The surface this binder covers is a mixed one: a strand lined with aromatic side chains, a greasy patch beside it built from loops and a short helix, and a rim that carries charges of both signs. It belongs to a DUF427 domain-containing protein from bacteria, and the binder is a 94-residue minibinder. Every pose and every outcome described here comes from a structure prediction model, not from an experiment.

Target sequence: MDNPAPGFSQFPNHRITATRTPSHVRVLAGGREIADSRAAFLVHETRHDPVWYLPPEDVERHVLAPSETRTYCPFKGYASYWTIELPDTRLEDAVWAYLEPYDECRPLTGYFAFYPDRVTIEVDGEPQRPT

Starting binder sequence: QRRRKLKLHAVVDGEEWRATLTFDADELDSESDEPGTLIELARGRRTHRLAFRPVEYARLALRALGRRGGETARRAAEQLAEQIERELEELRRQ

Co-folded model of the target and the binder:
Amino acid sequence: MDNPAPGFSQFPNHRITATRTPSHVRVLAGGREIADSRAAFLVHETRHDPVWYLPPEDVERHVLAPSETRTYCPFKGYASYWTIELPDTRLEDAVWAYLEPYDECRPLTGYFAFYPDRVTIEVDGEPQRPT
Amino acid sequence: QRRRKLKLHAVVDGEEWRATLTFDADELDSESDEPGTLIELARGRRTHRLAFRPVEYARLALRALGRRGGETARRAAEQLAEQIERELEELRRQ
């Protein structure tokens, strides 16, 4: 390991698990499918709701406009953001990814995650509620 | 919800550095999914910013910001991170 997350030494009980699952995950924005994956990670993290991370090849990247927004997580690293831009829909900073995560989260490199209050996430045909 | 600011100062290598932490008063609950906390590290007119959540990561975020600014910034960030952590601990005891 050559890029360890600094947060675990201060918060040793913090846990992040990323589980790859064959679940069929679809993401819809403005009623249009923008992602379709059977290779997502479901990430459980201490004090957070679970989050789906989808491989970039399963996402309609041409509708994603890069944002200058950046945030920091002491366990995962710096998150980069994208805005979803469709002909009649613009969802600012609705998508994030860790392009250079700390070692503990390296499997998530470049995987896209979505805010559930801005998109609809369906898992095996069932819409997931944002709460 | 009330935005809170903590402002701290340090002198490192003869230069004044300022740290400003801006957060919501009820953000001390770490359940939010969106980063609403902002840390700024400044010397003169140069200011570096980083957004994160929850506020309890402020010490780690300030150190990360200092490492991006070079050796003097790193030392300033270390000193200011200790001050911010003490202020946050005091707020939690209230």

In the starting pose, the binder's strand residues Leu50, Ala51 and Phe52 lie along target Tyr72, with Leu50 also reaching Tyr78. The binder's helix sets Tyr57 and Leu60 against target Phe11 and Pro74, then runs Ala61, Ala64 and Arg68 past Tyr72 and Tyr78. At the rim, binder Glu34 pairs with target Arg118. This design is the first parent, and an edited design replaces the parent only when it is predicted to be better.

Trial 1 makes Glu34→Arg + Glu56→Tyr, the first in a binder loop and the second early in the helix. It scores level with the parent, which stays. Glu34 packs on target Tyr115 and forms a salt bridge with Arg118, but sits close to the like charge of Asp117. Arg34 keeps Tyr115 and reverses the charges, pairing with Asp117 and crowding Arg118. Tyr56 gains packing on Phe11 and a hydrogen bond to Arg47, while binder Ala61 loses Tyr72. The rim offers both charges, so the reversal probably trades one pairing for another.

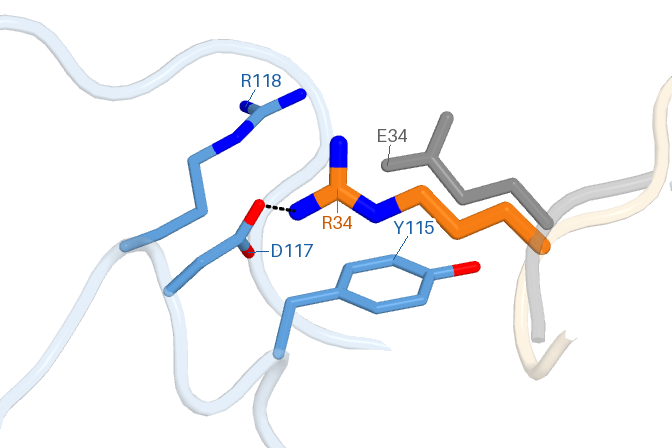
Binder edit Glu34→Arg, with the old side chain in gray, the new one in orange and target Tyr115, Asp117 and Arg118 in blue. Each close-up shows one of several predicted models, with close polar atoms joined by dashes; only those that persist from model to model count as bonds in the text.

Trial 2 makes Phe52→Leu + Tyr57→His, at the end of the strand and the start of the helix. It is a far poorer predicted binder, and the parent stays. Phe52 covers target Tyr72, and Tyr57 fills the patch formed by Phe11, Pro74 and Phe75. With both changed, the model no longer settles on a placement, so there are no new contacts to read. Histidine is smaller and more polar than tyrosine, which may suit that greasy patch less well, but the pair cannot be separated here.

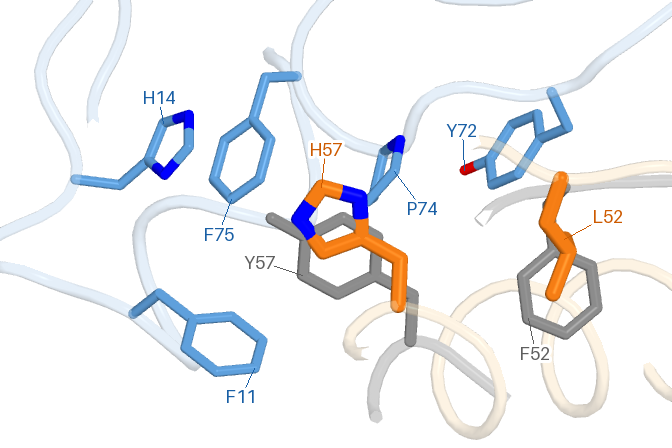
Binder edits Tyr57→His and Phe52→Leu, shown with target Phe11, His14, Tyr72, Pro74 and Phe75.

Trial 3 makes Asp29→Ser + Glu56→Lys, in a loop and early in the helix. The modelled interface neither improves nor deteriorates, and the parent is kept. Residue 29 has no steady target contact before or after. Glu56 only grazes target Phe11; Lys56 packs on it more fully but brings a positive charge near Arg47. Elsewhere, binder Asp33 gains target His48 and Glu34 loses Tyr115. Better packing and charge repulsion may roughly cancel.

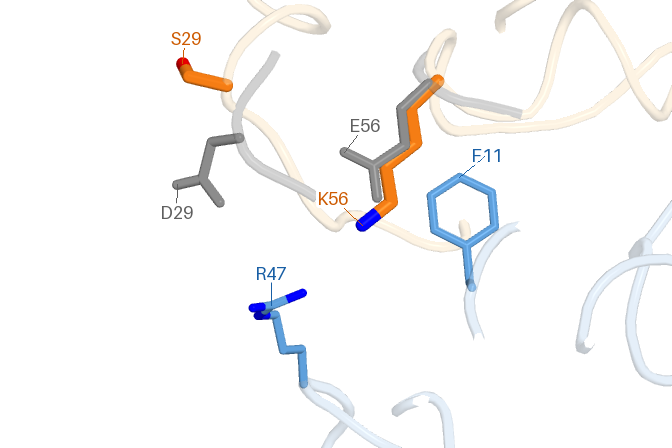
Binder edits Glu56→Lys and Asp29→Ser, shown with target Phe11 and Arg47.

Trial 4 makes Ala61→Gly + Ala64→Asn, both on the helix face that looks at the target strand. It scores far below the parent, which remains. Both alanines pack on target Tyr72. In the edited design the binder has no reliable position on the target. Glycine gives up a methyl group and asparagine adds polar bulk, and either could disturb a close contact with an aromatic ring.

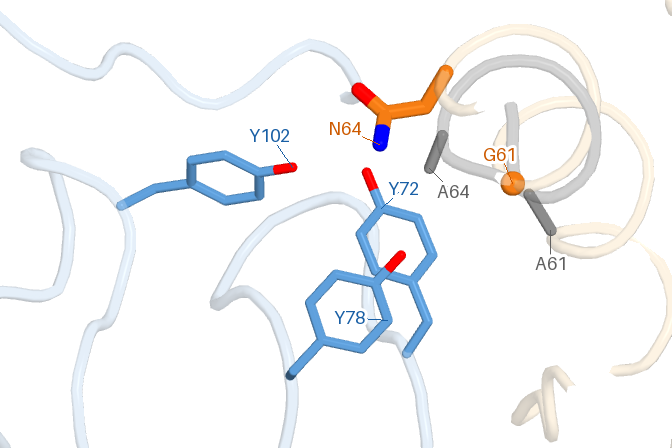
Binder edits Ala64→Asn and Ala61→Gly, shown with target Tyr72, Tyr78 and Tyr102.

Trial 5 makes Leu50→Trp + Ala64→Leu, enlarging one strand residue and one helix residue. It is expected to be a much weaker binder, so the parent stands. Leu50 packs on target Tyr72 and Tyr78, and Ala64 on Tyr72. The model finds no trustworthy pose for the larger pair. Both edits add bulk near the same tyrosines, so crowding is a plausible cause, though not a proven one.

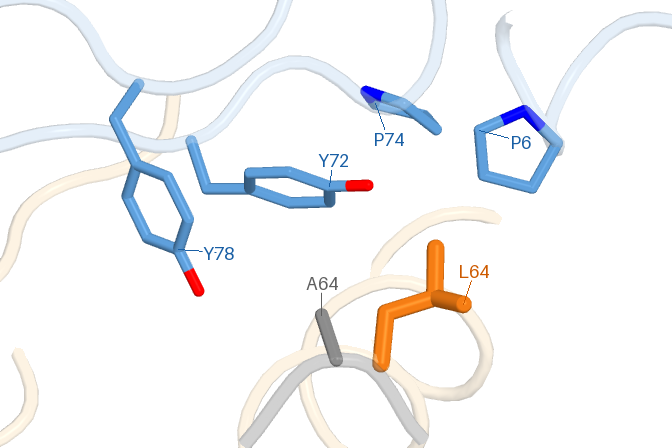
Binder edit Ala64→Leu, shown with target Pro6, Tyr72, Pro74 and Tyr78.

Trial 6 makes Phe52→Asn + Tyr57→Phe. The modelled interface deteriorates badly, and the parent is retained. Phe52 loses its aromatic ring, which had covered target Tyr72; Tyr57 loses only its hydroxyl. The predicted placement is again too uncertain to interpret. Polar asparagine against Tyr72 is the more drastic change on paper, but nothing here isolates it.

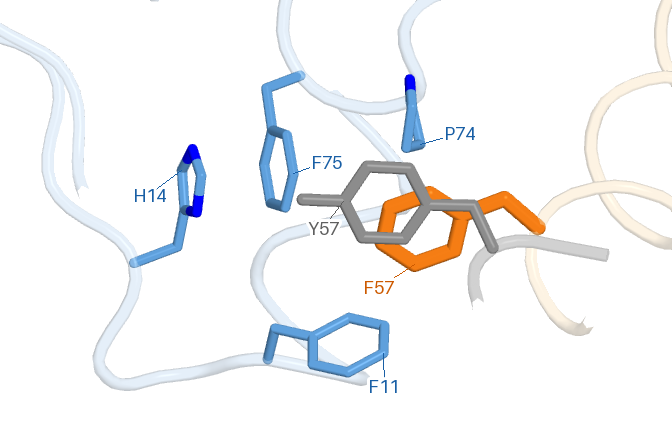
Binder edit Tyr57→Phe, shown with target Phe11, His14, Pro74 and Phe75.

Trial 7 makes Glu34→Asp + Arg59→Val, in the rim loop and on the helix. It ranks about even with the parent, which stays. Asp34 gives up every steady contact Glu34 had, including the salt bridge with target Arg118, perhaps because its side chain is shorter. Arg59 merely brushes Gln10, and Val59 does not touch the target steadily. Binder Glu56 now packs on Phe11, which may offset part of the loss.

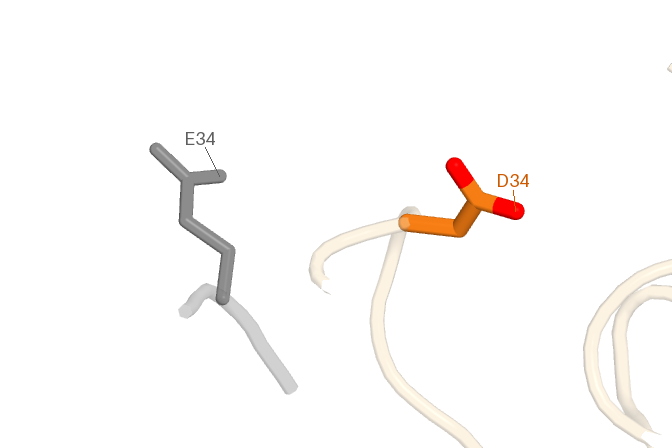
Binder edit Glu34→Asp, with the old binder laid onto the new pose and no target residue close enough to be drawn.

Trial 8 makes Ala51→Arg + Glu56→Pro, in the strand and early in the helix. It is predicted to bind far more weakly, and the parent holds. Yet Arg51 keeps the backbone-to-backbone hydrogen bond with target Tyr72, and Pro56 still only skims Phe11 and Gln10. The one listed loss is Ala61 packing on Tyr72. These contacts do not account for so large a drop.

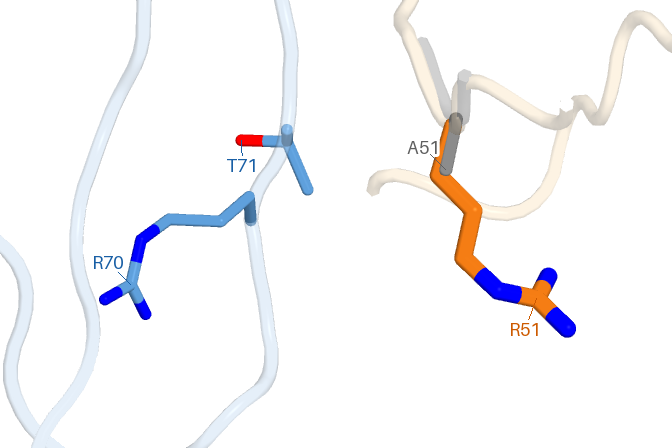
Binder edit Ala51→Arg, shown with target Arg70 and Thr71.

Trial 9 makes Glu34→Leu + Leu60→Lys, putting a greasy residue at the rim and a charged one in the middle of the helix contact. It is a far poorer predicted binder, and the parent is unchanged. Leu60 packs on target Pro6, Gln10, Phe11 and Pro74, while Glu34 holds the salt bridge with Arg118. No dependable pose emerges after the edits. Lysine's charge is a likely mismatch for that mostly greasy pocket, but Leu34 may share the blame.

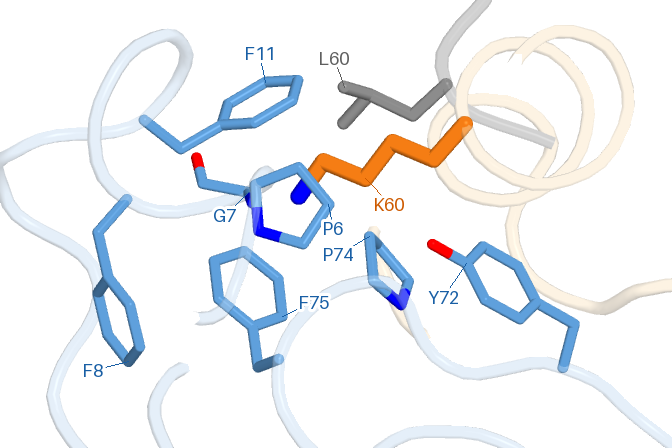
Binder edit Leu60→Lys, with the variant laid onto the earlier design's pose beside target Pro6, Gly7, Phe8, Phe11, Tyr72, Pro74 and Phe75.

Trial 10 makes Tyr57→Asn alone. It scores far below the parent, which stays in place. Tyr57 packs on target Phe11, Pro74 and Phe75; with asparagine the model cannot place the binder with confidence. Here the effect belongs to this one position. Asparagine is small and polar, so it probably cannot replace the broad aromatic contact.

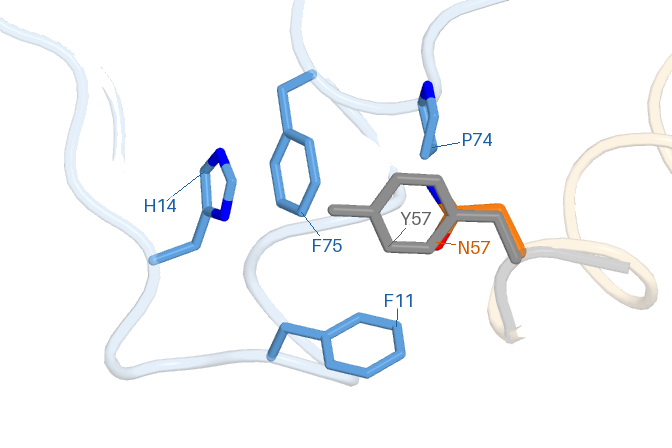
Binder edit Tyr57→Asn, with the variant laid onto the earlier design's pose beside target Phe11, His14, Pro74 and Phe75.

Trial 11 makes Glu56→Arg + Arg59→Tyr, both on the helix. The modelled interface is far worse, and the parent carries on. Arg56 swaps a light touch on target Phe11 for a like charge near Arg47, Tyr59 still just brushes Gln10, and binder Glu34 loses Tyr115. Lys56 put the same charge near Arg47 without a penalty in trial 3, so repulsion alone does not explain this result.

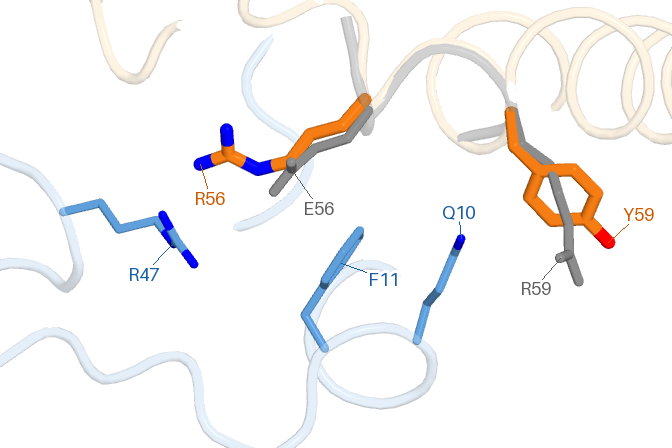
Binder edits Glu56→Arg and Arg59→Tyr, shown with target Gln10, Phe11 and Arg47.

Trial 12 makes Ala51→Lys + Ala64→Ser, in the strand and on the helix. It is a better predicted binder and becomes the parent. Lys51 keeps the backbone pairing with target Tyr72 and adds packing on Thr71. Ser64 still packs on Tyr72 and gains hydrogen bonds to Tyr78, one of them from its backbone. Binder Glu56 also packs on Phe11. Serine stays small while adding polarity, which may suit a place between two tyrosines, but the two edits share the credit.

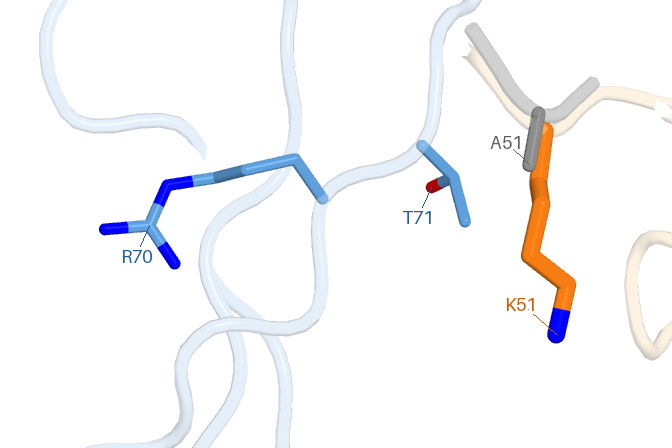
Binder edit Ala51→Lys, shown with target Arg70 and Thr71.

Trial 13 makes Val11→Thr + Phe52→Leu on the new parent. It is expected to be a much weaker binder, and the parent stays. Residue 11, in the binder's first strand, has no steady target contact either way. Leu52 touches target Tyr72 only lightly, where Phe52 packed on it. Leu50 gains Arg70 and Thr71, binder Arg53 gains a hydrogen bond to target His48, and Leu60 loses Pro6. With gains and losses this mixed, the contacts leave the size of the drop unexplained.

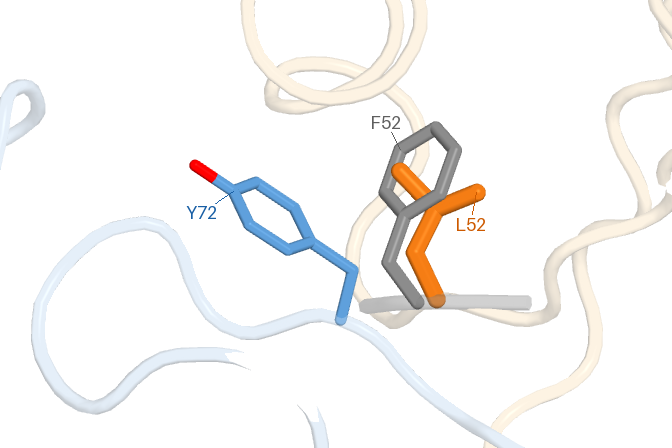
Binder edit Phe52→Leu, shown with target Tyr72.

Trial 14 makes Asp33→Pro + Pro54→Ser, both in loops. It scores above the parent and takes its place. Asp33 lightly touches target His48, Pro33 lightly touches Tyr115, and residue 54 makes no steady contact in either form. Nearby, binder Asp29 gains a backbone hydrogen bond to target Arg47, and Glu31 gains one to His48 while sitting near the like charge of Glu45. Lys51, Leu60 and Ser64 lose packing on Thr71, Pro6 and Tyr72 respectively. The contacts do not show which edit helps.

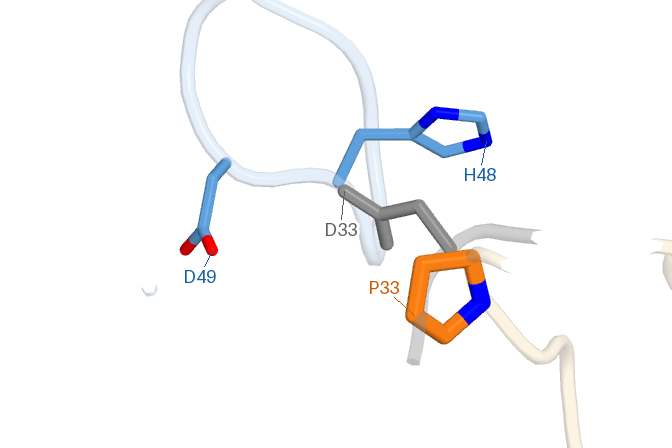
Binder edit Asp33→Pro, shown with target His48 and Asp49.

Trial 15 makes Phe52→Leu alone. It is predicted to bind more tightly and becomes the parent. Leu52 still packs on target Tyr72. Binder Glu56 gains a salt bridge with Arg47 and Ser64 regains Tyr72, while Leu50 loses Thr71. Leucine is smaller but still greasy, which seems to be enough here. The same swap came with Val11→Thr in trial 13, on an earlier parent, so that drop cannot be pinned on Leu52.

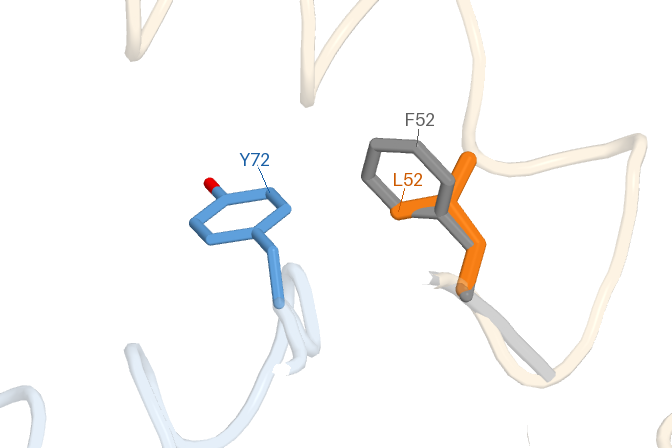
Binder edit Phe52→Leu in the later parent, shown with target Tyr72.

Trial 16 makes Tyr57→Asp alone. The modelled interface deteriorates sharply, and the parent stays. Asp57 keeps target Pro74 but loses Phe11 and Phe75. Pro33 packing on Tyr115 and relief of the Glu31–Glu45 like-charge contact do not make up for it. A short, charged side chain is probably a poor substitute for an aromatic one in this patch.

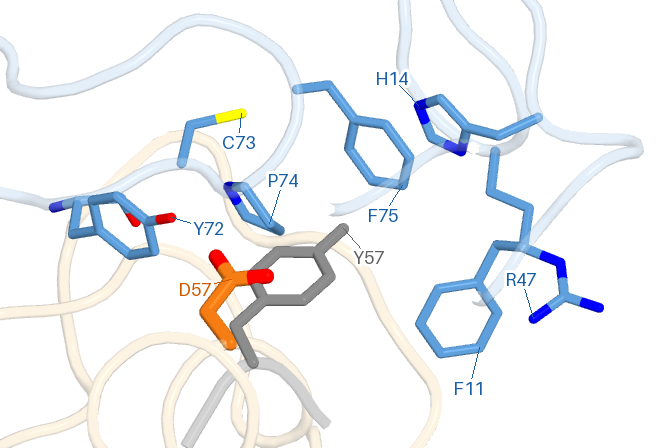
Binder edit Tyr57→Asp, shown with target Phe11, His14, Arg47, Tyr72, Cys73, Pro74 and Phe75.

Trial 17 makes Leu50→Ile + Arg53→Pro, in the strand and the loop after it. It is a poorer predicted binder, though not drastically so, and the parent remains. Leu50 packs on target Arg70, Tyr72 and Tyr78; Ile50 keeps only Tyr78. Arg53 hydrogen-bonds to Tyr115, while Pro53 just grazes Tyr72. Both edits shed contacts, so either could contribute.

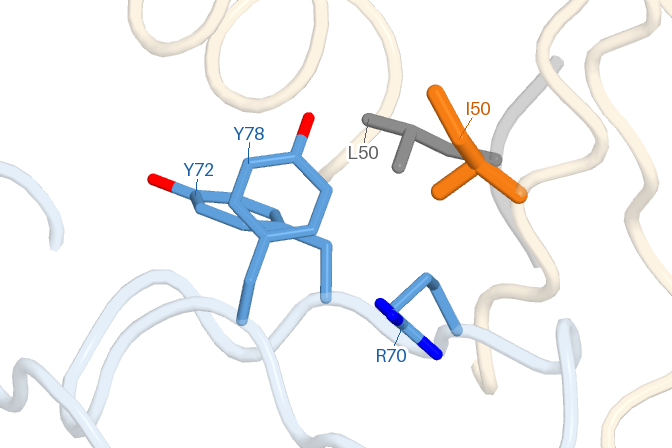
Binder edit Leu50→Ile, shown with target Arg70, Tyr72 and Tyr78.

Trial 18 makes His48→Thr + Glu56→Ala, in the strand and early in the helix. It is expected to be a stronger binder and becomes the parent. Binder residue 48 has no steady target contact before or after. Ala56 gives up the salt bridge with target Arg47 and most of the packing on Phe11, and binder Glu31 also loses a salt bridge with Arg47. Leu50 regains Thr71. On contacts alone this looks like a net loss, so the gain is unexplained.

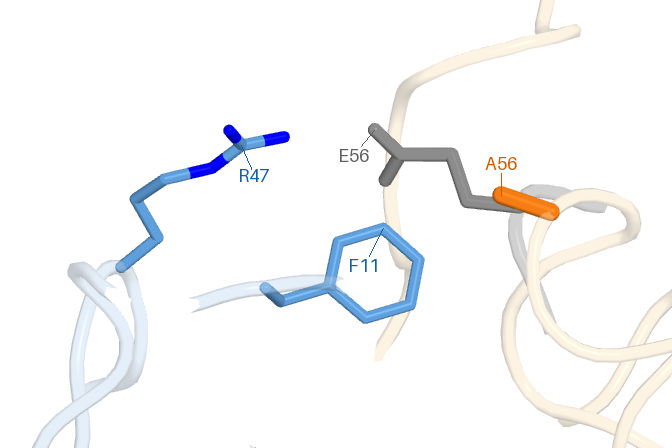
Binder edit Glu56→Ala, shown with target Phe11 and Arg47.

Trial 19 makes Ala42→Arg + Leu62→Ile, at positions with no steady target contact in either form. It comes out equal to the parent, which is kept. Asp29 loses its backbone hydrogen bond to target Arg47 and Leu60 loses Pro6, with no visible cost overall.

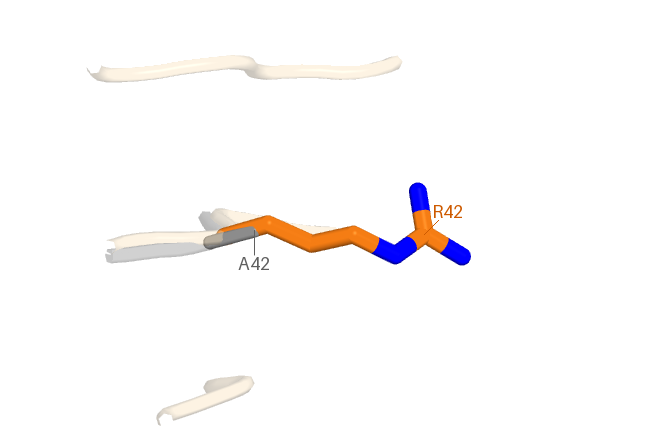
Binder edit Ala42→Arg, with no target residue close enough to be drawn.

The best design is therefore the one from trial 18, which scores far above the starting design and has a confidently predicted interface.

Final binder sequence: QRRRKLKLHAVVDGEEWRATLTFDADELDSESPEPGTLIELARGRRTTRLKLRSVAYARLALRSLGRRGGETARRAAEQLAEQIERELEELRRQ

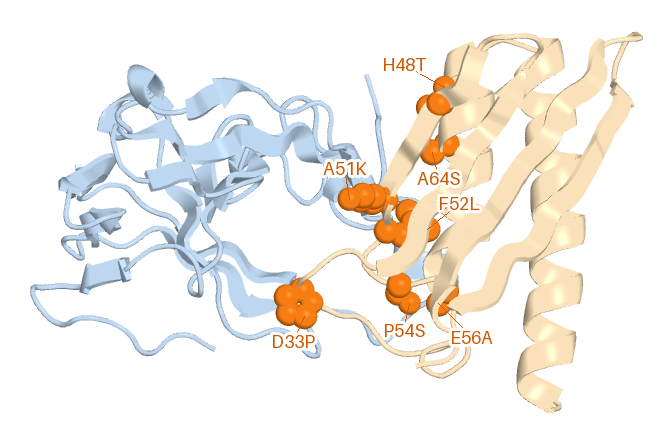
The whole final complex, with the target in pale blue, the binder in pale orange and the side chains that differ from the start as orange spheres.

The predictions favor a binder that meets this target's greasy patch with a large aromatic residue. Tyr57 fills that role against Phe11, Pro74 and Phe75, and all four replacements score far lower, with asparagine and aspartate doing so as single edits. Phenylalanine was tried only alongside Phe52→Asn, so the value of the hydroxyl is open. Next to it, Leu60 suggests a greasy side chain for Pro6 and Pro74; lysine fails there, though only together with Glu34→Leu.

Along target residues 70 to 72 and Tyr78, the predictions favor leucine at binder positions 50 and 52. Tryptophan and isoleucine at 50 both accompany poorer results, always with a second edit. Lysine at 51 belongs to a favorable pair, and its backbone pairs with the target strand. Where the helix passes Tyr72 and Tyr78, small residues look best: alanine at 61 and serine at 64, with asparagine and leucine at 64 appearing only in failed pairs.

The charged rim is more forgiving. Glutamate, arginine and aspartate at 34 come out level, while leucine appears only in the failed pair with Lys60; the final design keeps Glu34 paired with Arg118. Position 56 accepts alanine, tyrosine or lysine, whereas proline and arginine are suspect but never isolated. What to avoid, then, is polar or charged replacement of Tyr57 above all, and, with less certainty, extra bulk against the tyrosines or a charge at position 60.